# A helical minibinder against a DUF3303 protein

A tyrosine projects from a helix of the target, a DUF3303 domain-containing protein from Mycolicibacterium, toward a strand bearing a tryptophan and another tyrosine. An 84-residue minibinder lays its second helix along this aromatic patch, while its first helix rests against the target's helix. All structures and binding effects here are computed rather than measured, and they may be mistaken.

Target sequence: MKYLVSWTYRLTGSAQENEASLRRGLAVYSKWTLPETTTYHQFLARLDGSGGAAVIETDNPADITETAGKFAFMLDYQVVPVVDIADGIQAMIAGIDFLESVP

Starting binder sequence: MSLKEDLKEVIDEQENPMSLILAIFNIASFRIQIIINSGDTSKEAIKEISELFEILQVVAELGDDKDVEKAKKKLKKLIDKFVN

Co-folded model of the target and the binder:
């Protein structure tokens, strides 16, 4: 299943606290690897520089939650399940057809 | 240890192109946002932001080239040019 994942950088601390978060991020990235079960279809930068976004696909959405936990000190994640537009349109049409079939 | 030496260590540990891209993108962009959020407009801060964008530009080009080890060498060579 596909998910739209976006994140913003957590910069709510003092200058020293934000730099400590950066140091911790370096340590985490030196040991973190992408789950082999996750495919990245698209990787996007936020235009204001505040973070990024990706379209990912996985059969284990708990991996997304685990990754969010690993980076919670520096990244604020948002996750939305998504489908390809053709599939979304067909599902909407099926719903409307059912609705119109009810007297 | 400096951000740039720590960043070289992170680069060495990445095994695939997407993990390298994610690590470098988020670390460099996070540092840029720290500088911007602090309000530091000194010439040294502006130079550091410029150097971080050079790293980000290499990452953007890397997304089209799947040779991870060549990309690592290019990033480390670029980082060695930077003052801090």
């Amino acid at each position: 299943m596909k998910y739209l994942v976006s994140w913003t950088y957590r910069l709510t601390g003092s200058a020293q606290e934000n730099e400590a978060s950066l140091r911790r991020g370096l340590a985490v990235y030196s040991k973190w690897t992408l789950p082999e079960t996750t495919t990245y279809h698209q990787f996007l930068a936020r235009l204001d520089g505040s973070g990024g976004a990706a379209v990912i696909e996985t059969d284990n959405p708990a991996d997304i939650t685990e990754t969010a936990g690993k980076f919670a000190f520096m990244l604020d994640y948002q996750v939305v399940p998504v489908v390809d537009i053709a599939d979304g349109i067909q599902a909407m049409i099926a719903g409307i057809d059912f609705l119109e079939s009810v007297p | 240890m400096s951000l740039k030496e720590d960043l070289k260590e992170v680069i060495d540990e990445q095994e695939n192109p997407m993990s390298l891209i994610l690590a470098i993108f988020n670390i460099a962009s996070f540092r840029i946002q720290i500088i911007i959020n602090s309000g530091d407009t000194s010439k040294e801060a502006i130079k550091e932001i410029s150097e971080l964008f050079e790293i980000l530009q290499v990452v953007a080009e890397l997304g089209d080239d799947k040779d991870v080890e060549k990309a690592k060498k290019k990033l480390k060579k670029l980082i060695d040019k930077f003052v801090n």

Mutations always refer to the binder. Each mutant is built on the baseline, the best design so far, and compared with it.

## The aromatic patch and its borders

Consider I27Y+Q33H. Relative to the baseline, predicted affinity is lowered. Binder I27 lies against target L22, G25, L26 and Y29, whereas tyrosine reaches only the leucines. Histidine at 33 keeps the glutamine's hydrogen bond to the backbone of target G49 and its contact with L11, and trades packing on G49 for Y9 and S50. A large ring may fit poorly over the target helix, though either mutation could be responsible.

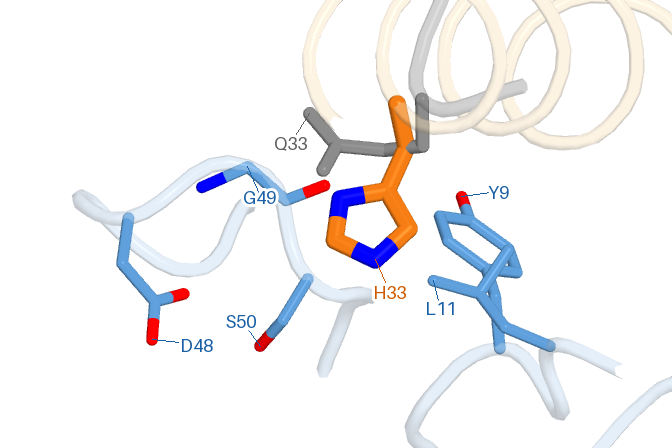
Q33H beside target Y9, L11, G49 and S50, with the old side chain gray, the new one orange and target residues blue. The close-ups each come from a single predicted structure, whose polar contacts are dashed; the discussion ignores those that don't recur across predictions.

The predicted effect of N16R+L22Y is to reduce target engagement. Arginine turns a glancing contact with target L34 into packing and a hydrogen bond to its backbone. Tyrosine at 22 retains the leucine's aromatic neighbors, target W7, W32, Y40 and F43, while adding Y29 and a hydrogen bond to Y77. These gains do not explain the decline, although burying a bulky, polar-tipped ring may carry a cost.

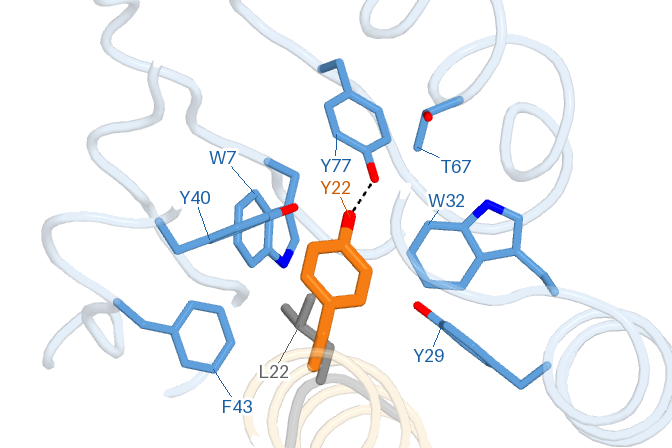
L22Y among target W7, Y29, W32, Y40, F43 and Y77.

The model suggests that A23G+F30L leaves affinity lower than before. Glycine gives up most of the alanine's contact with target Y29 and is also less favorable in a helix. Binder F30 spans target Y9, L11, S21, L22 and M74, but leucine reaches only Y9 and L22. Both mutations remove nonpolar surface, which plausibly leaves the interface underfilled.

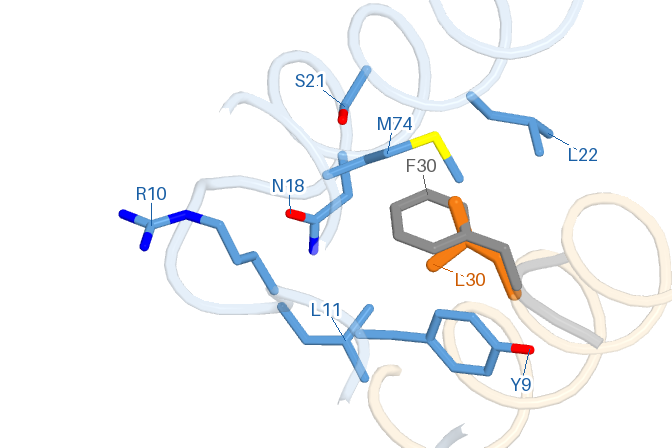
F30L with target Y9, L11, S21, L22 and M74.

With F25I+N26L, predicted affinity falls sharply. In the baseline, binder F25 covers target F43, A45 and G51, and binder N26 hydrogen-bonds to target W7, Y9 and Y29. The mutant cannot be placed reliably on the target, so its contacts are unknown. Leucine is close to asparagine in size but has no amide to satisfy those polar ring groups, a likely penalty on top of losing the phenylalanine.

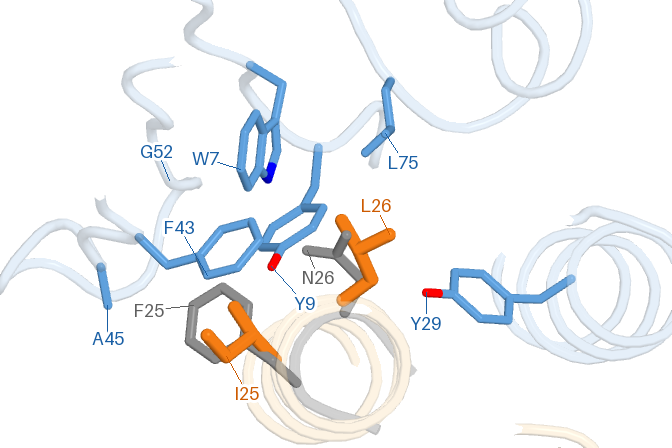
F25I+N26L with target W7, Y9, Y29, F43 and A45.

## The rim and the pocket beside target L11

For E13D+S19G, computed engagement is comparable to the baseline. The shorter aspartate still rests on target S30 and now hydrogen-bonds to it, while position 19 only grazes the target with either residue. A hydrogen bond at the rim competes with water, which may be why it brings no evident benefit.

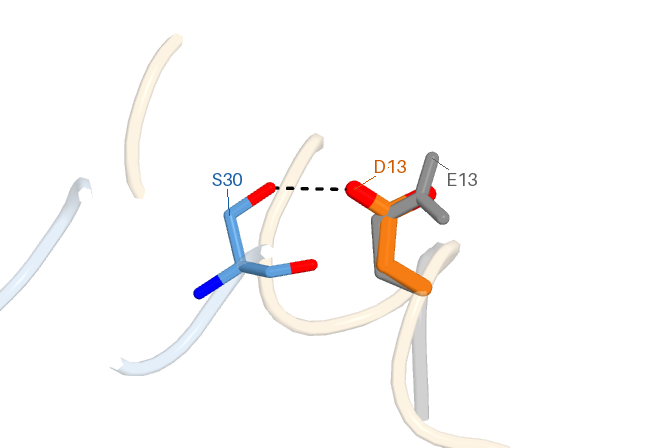
E13D next to target S30.

According to the model, M1S+F30Y leaves affinity higher than before. Position 1 bonds to target R23 through its backbone, whichever side chain it carries. Tyrosine at 30 preserves all the phenylalanine's packing and adds hydrogen bonds to target S21 and the backbone of R10. Nearby, binder N37 gains contact with target L11, although binder I27 loses target L22 and G25. A hydroxyl that finds partners without displacing its ring is the likelier source of the gain, but it is not tested alone. Both mutations enter the baseline.

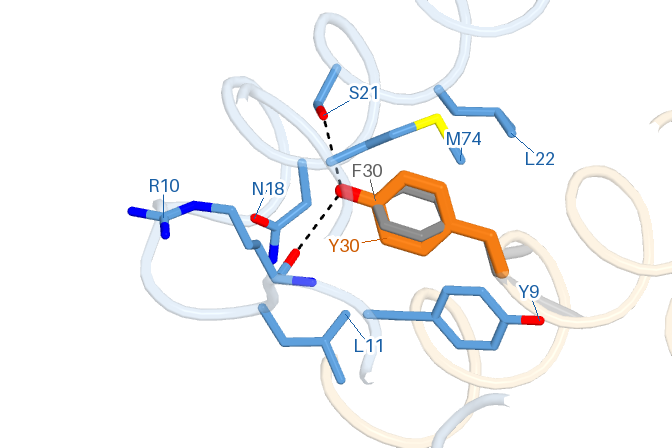
F30Y with target Y9, R10, L11, S21, L22 and M74.

Take S1N+I34L. Against the new baseline, predicted affinity drops. The backbone bond from position 1 to target R23 survives. Leucine at 34 keeps the isoleucine's contact with target N18 but loses L22, and binder Y30, one turn away, no longer packs against or bonds to target S21. Moving the branch point of this side chain may therefore disturb the tyrosine's seating.

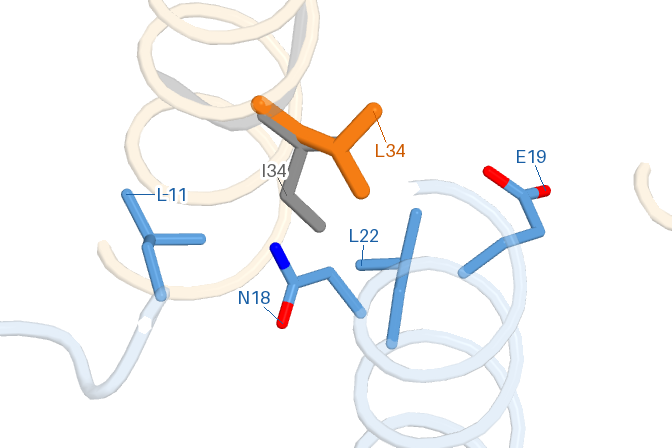
I34L near target L11, N18, E19 and L22.

S19G+I21V has little effect on modelled engagement. In the current baseline, binder S19 hydrogen-bonds to the backbone of target L34, and glycine forfeits that bond. Valine at 21 meets target F43 just as isoleucine does. Both positions appear to tolerate trimming.

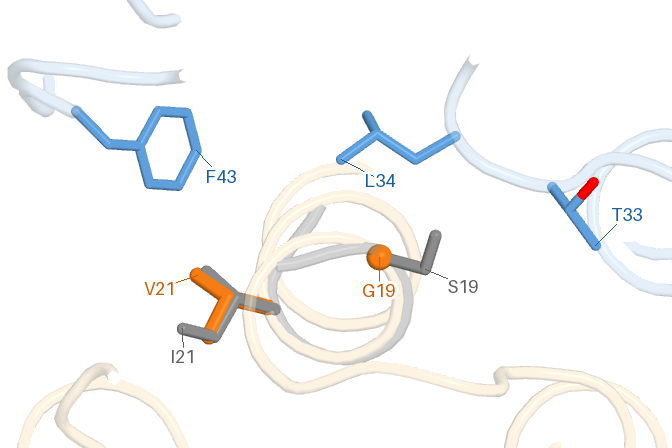
S19G+I21V beside target T33, L34 and F43.

## The middle of the second helix

The model puts the affinity of N26M+I27Y far below the baseline. Methionine loses the asparagine's hydrogen bonds to target W7, Y9 and Y29, and packs only on Y29. Tyrosine at 27 exchanges target Y29 for L22 while keeping L26. I27Y also appears in an earlier, milder decline, and both mutants that make position 26 nonpolar fare very poorly. Together these results point to the lost amide as the main cost.

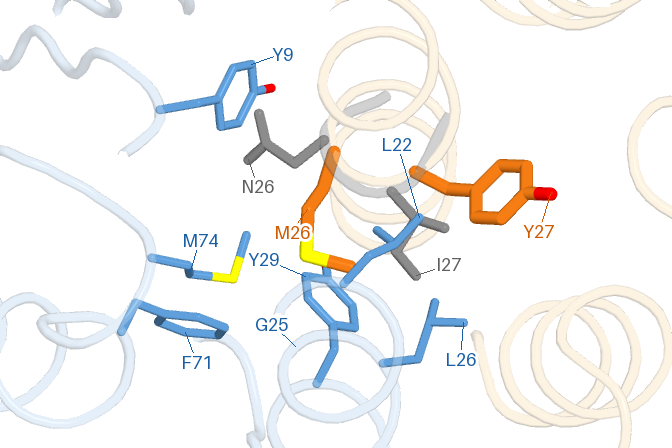
N26M+I27Y with target Y9, L22, G25, L26 and Y29.

Now consider S2L+S29D. Predicted affinity is lowered. Position 2 goes from brushing target R23 to packing on L26, but the backbone bond from binder S1 to target R23 disappears. Aspartate at 29 adds a hydrogen bond to target Y9, while binder N26 loses its packing on that ring. The new bond may not repay the cost of drawing a charge out of water, and the altered chain end could also contribute.

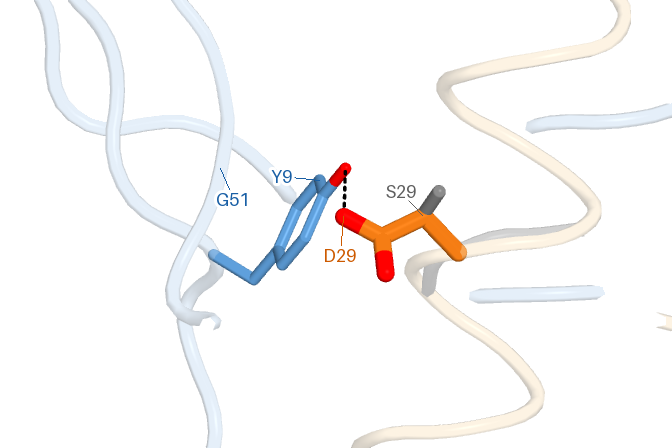
S29D beside target Y9 and G51.

The computed effect of I21V+S29P is weaker engagement. Valine still touches target F43, and proline still touches target Y9. However, binder N26 loses both its bond and its packing with Y9, and binder L22 slips off target W7. Since I21V is tolerated in an earlier mutant, proline is the probable cause: lacking a backbone NH, it tends to distort the middle of a helix.

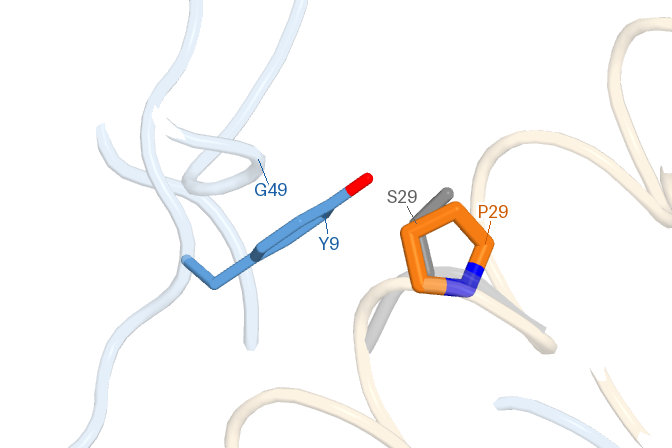
S29P near target Y9 and G49.

The model suggests that L22I+K43D leaves affinity above the baseline. Isoleucine keeps target W32, Y40 and F43 but no longer reaches W7, and binder Q33 gains contact with target S50. Position 43, on the third helix, makes no lasting contact with the target as either lysine or aspartate. The contacts offer no clear explanation; a better fit at 22 and an indirect effect of the charge reversal are both possible. Both mutations are carried forward.

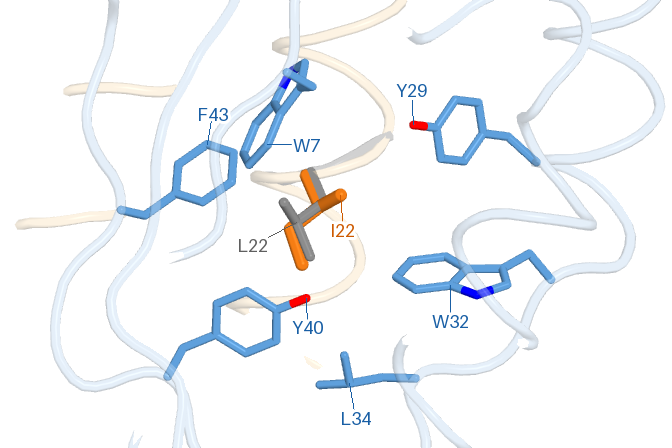
L22I among target W7, W32, Y40 and F43.

In V10R+S29R, predicted affinity is greatly lowered, and no dependable bound arrangement emerges. Binder V10 normally nestles against target L26, Y29 and S30, while binder S29 sits close against target Y9. Long, charged arginines probably cannot fit where these small residues do, though the damage cannot be apportioned between them.

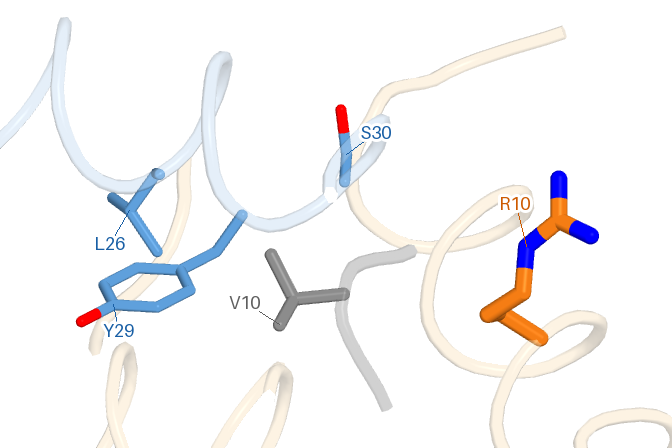
V10R laid onto the baseline's pose, with target L26, Y29 and S30.

## Contacts with the target's helix and adjoining loop

S29G+N37H leaves predicted engagement about the same. Glycine nearly loses touch with target Y9, while binder F25 picks up target G51 and G52. Histidine at 37 keeps the contact with target L11 and adds a hydrogen bond to its backbone. Across the variants at 29, a small residue that avoids charge or a kink seems to matter more than contact with Y9.

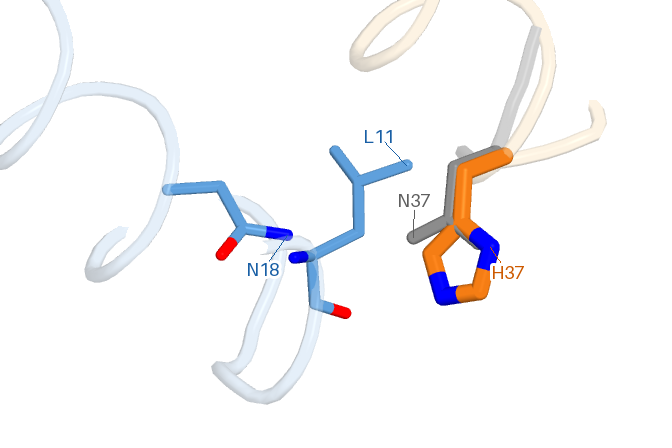
N37H beside target L11 and N18.

By the model's estimate, E9F+I27V leaves affinity about where it was. Phenylalanine rests on target S30 as glutamate does, and valine keeps the isoleucine's contacts with target L26 and Y29. A small polar serine presumably offers the new ring little to bury against.

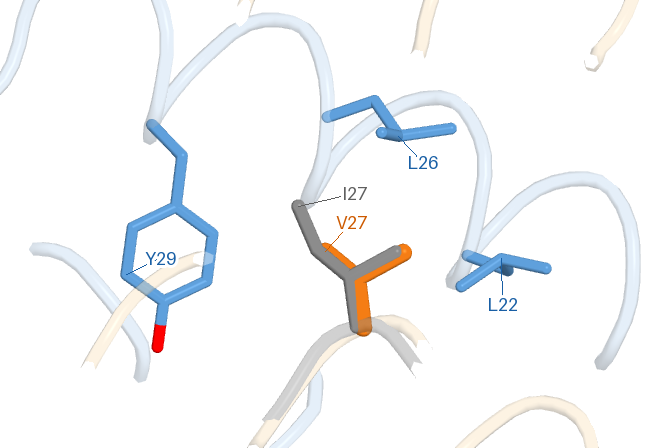
I27V with target L22, L26 and Y29.

Consider E9D+I27S. Predicted affinity is neither appreciably raised nor lowered. Aspartate falls out of regular contact with target S30, and serine only skims target L22, L26 and Y29. That this loss is tolerated suggests that packing at 27 contributes little, so any harm from tyrosine there would more likely come from its bulk.

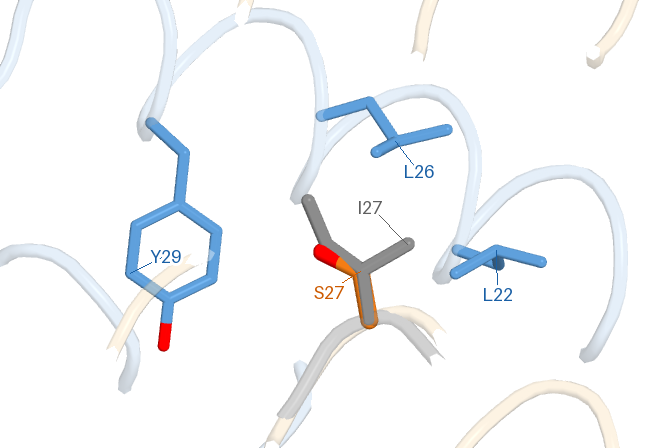
I27S with target L22, L26 and Y29.

For I27L+N37H, modelled engagement is comparable to the baseline. Leucine adds target G25 to the contacts with L26 and Y29, and histidine again bonds to the backbone of target L11. In neither mutant containing N37H does that extra bond bring a net gain.

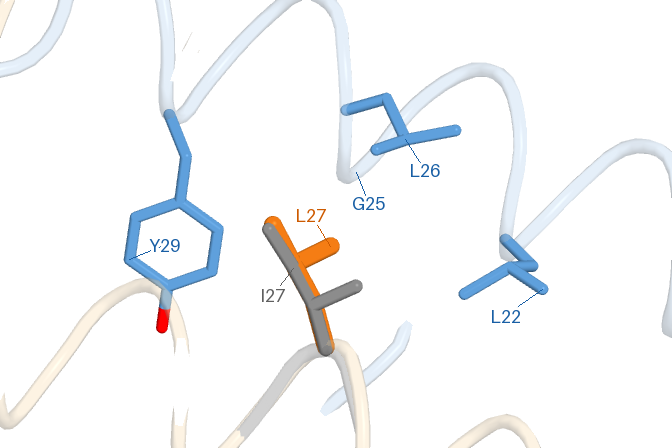
I27L with target L22, G25, L26 and Y29.

## The assembled interface

The best design carries M1S+L22I+F30Y+K43D. It is predicted to bind better than the starting design, and its interface is modelled with confidence.

Final binder sequence: SSLKEDLKEVIDEQENPMSLIIAIFNIASYRIQIIINSGDTSDEAIKEISELFEILQVVAELGDDKDVEKAKKKLKKLIDKFVN

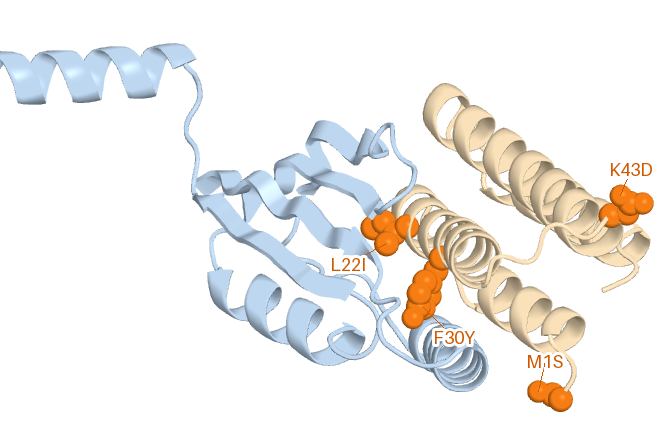
The final complex, with the target pale blue, the binder pale orange and the side chains that differ from the start as orange spheres.

The predictions favor a binder that combines nonpolar packing with well-placed polar groups along an unbroken second helix. Asparagine at binder position 26 pairs with target W7, Y9 and Y29. Tyrosine at 30 fills the pocket between target Y9, L11 and M74 while bonding to S21 and the R10 backbone. Position 22 suits a branched aliphatic residue against target W32, Y40 and F43, and position 29 suits serine or glycine. Binder V10, F25 and I34 are best retained, as are the salt bridges from binder D6 and R31 to target R23 and E19, although those bridges go untested.

Binder positions 9, 13, 19, 21 and 37 tolerate change, as does 27 among small and medium side chains, and extra hydrogen bonds at the rim bring little predicted reward. The predictions argue against a nonpolar residue at 26, leucine at 30, tyrosine at 22 or 27, arginine at 10, and a charge or proline at 29. Each of these preferences is inferred from paired mutations, so none is established in isolation.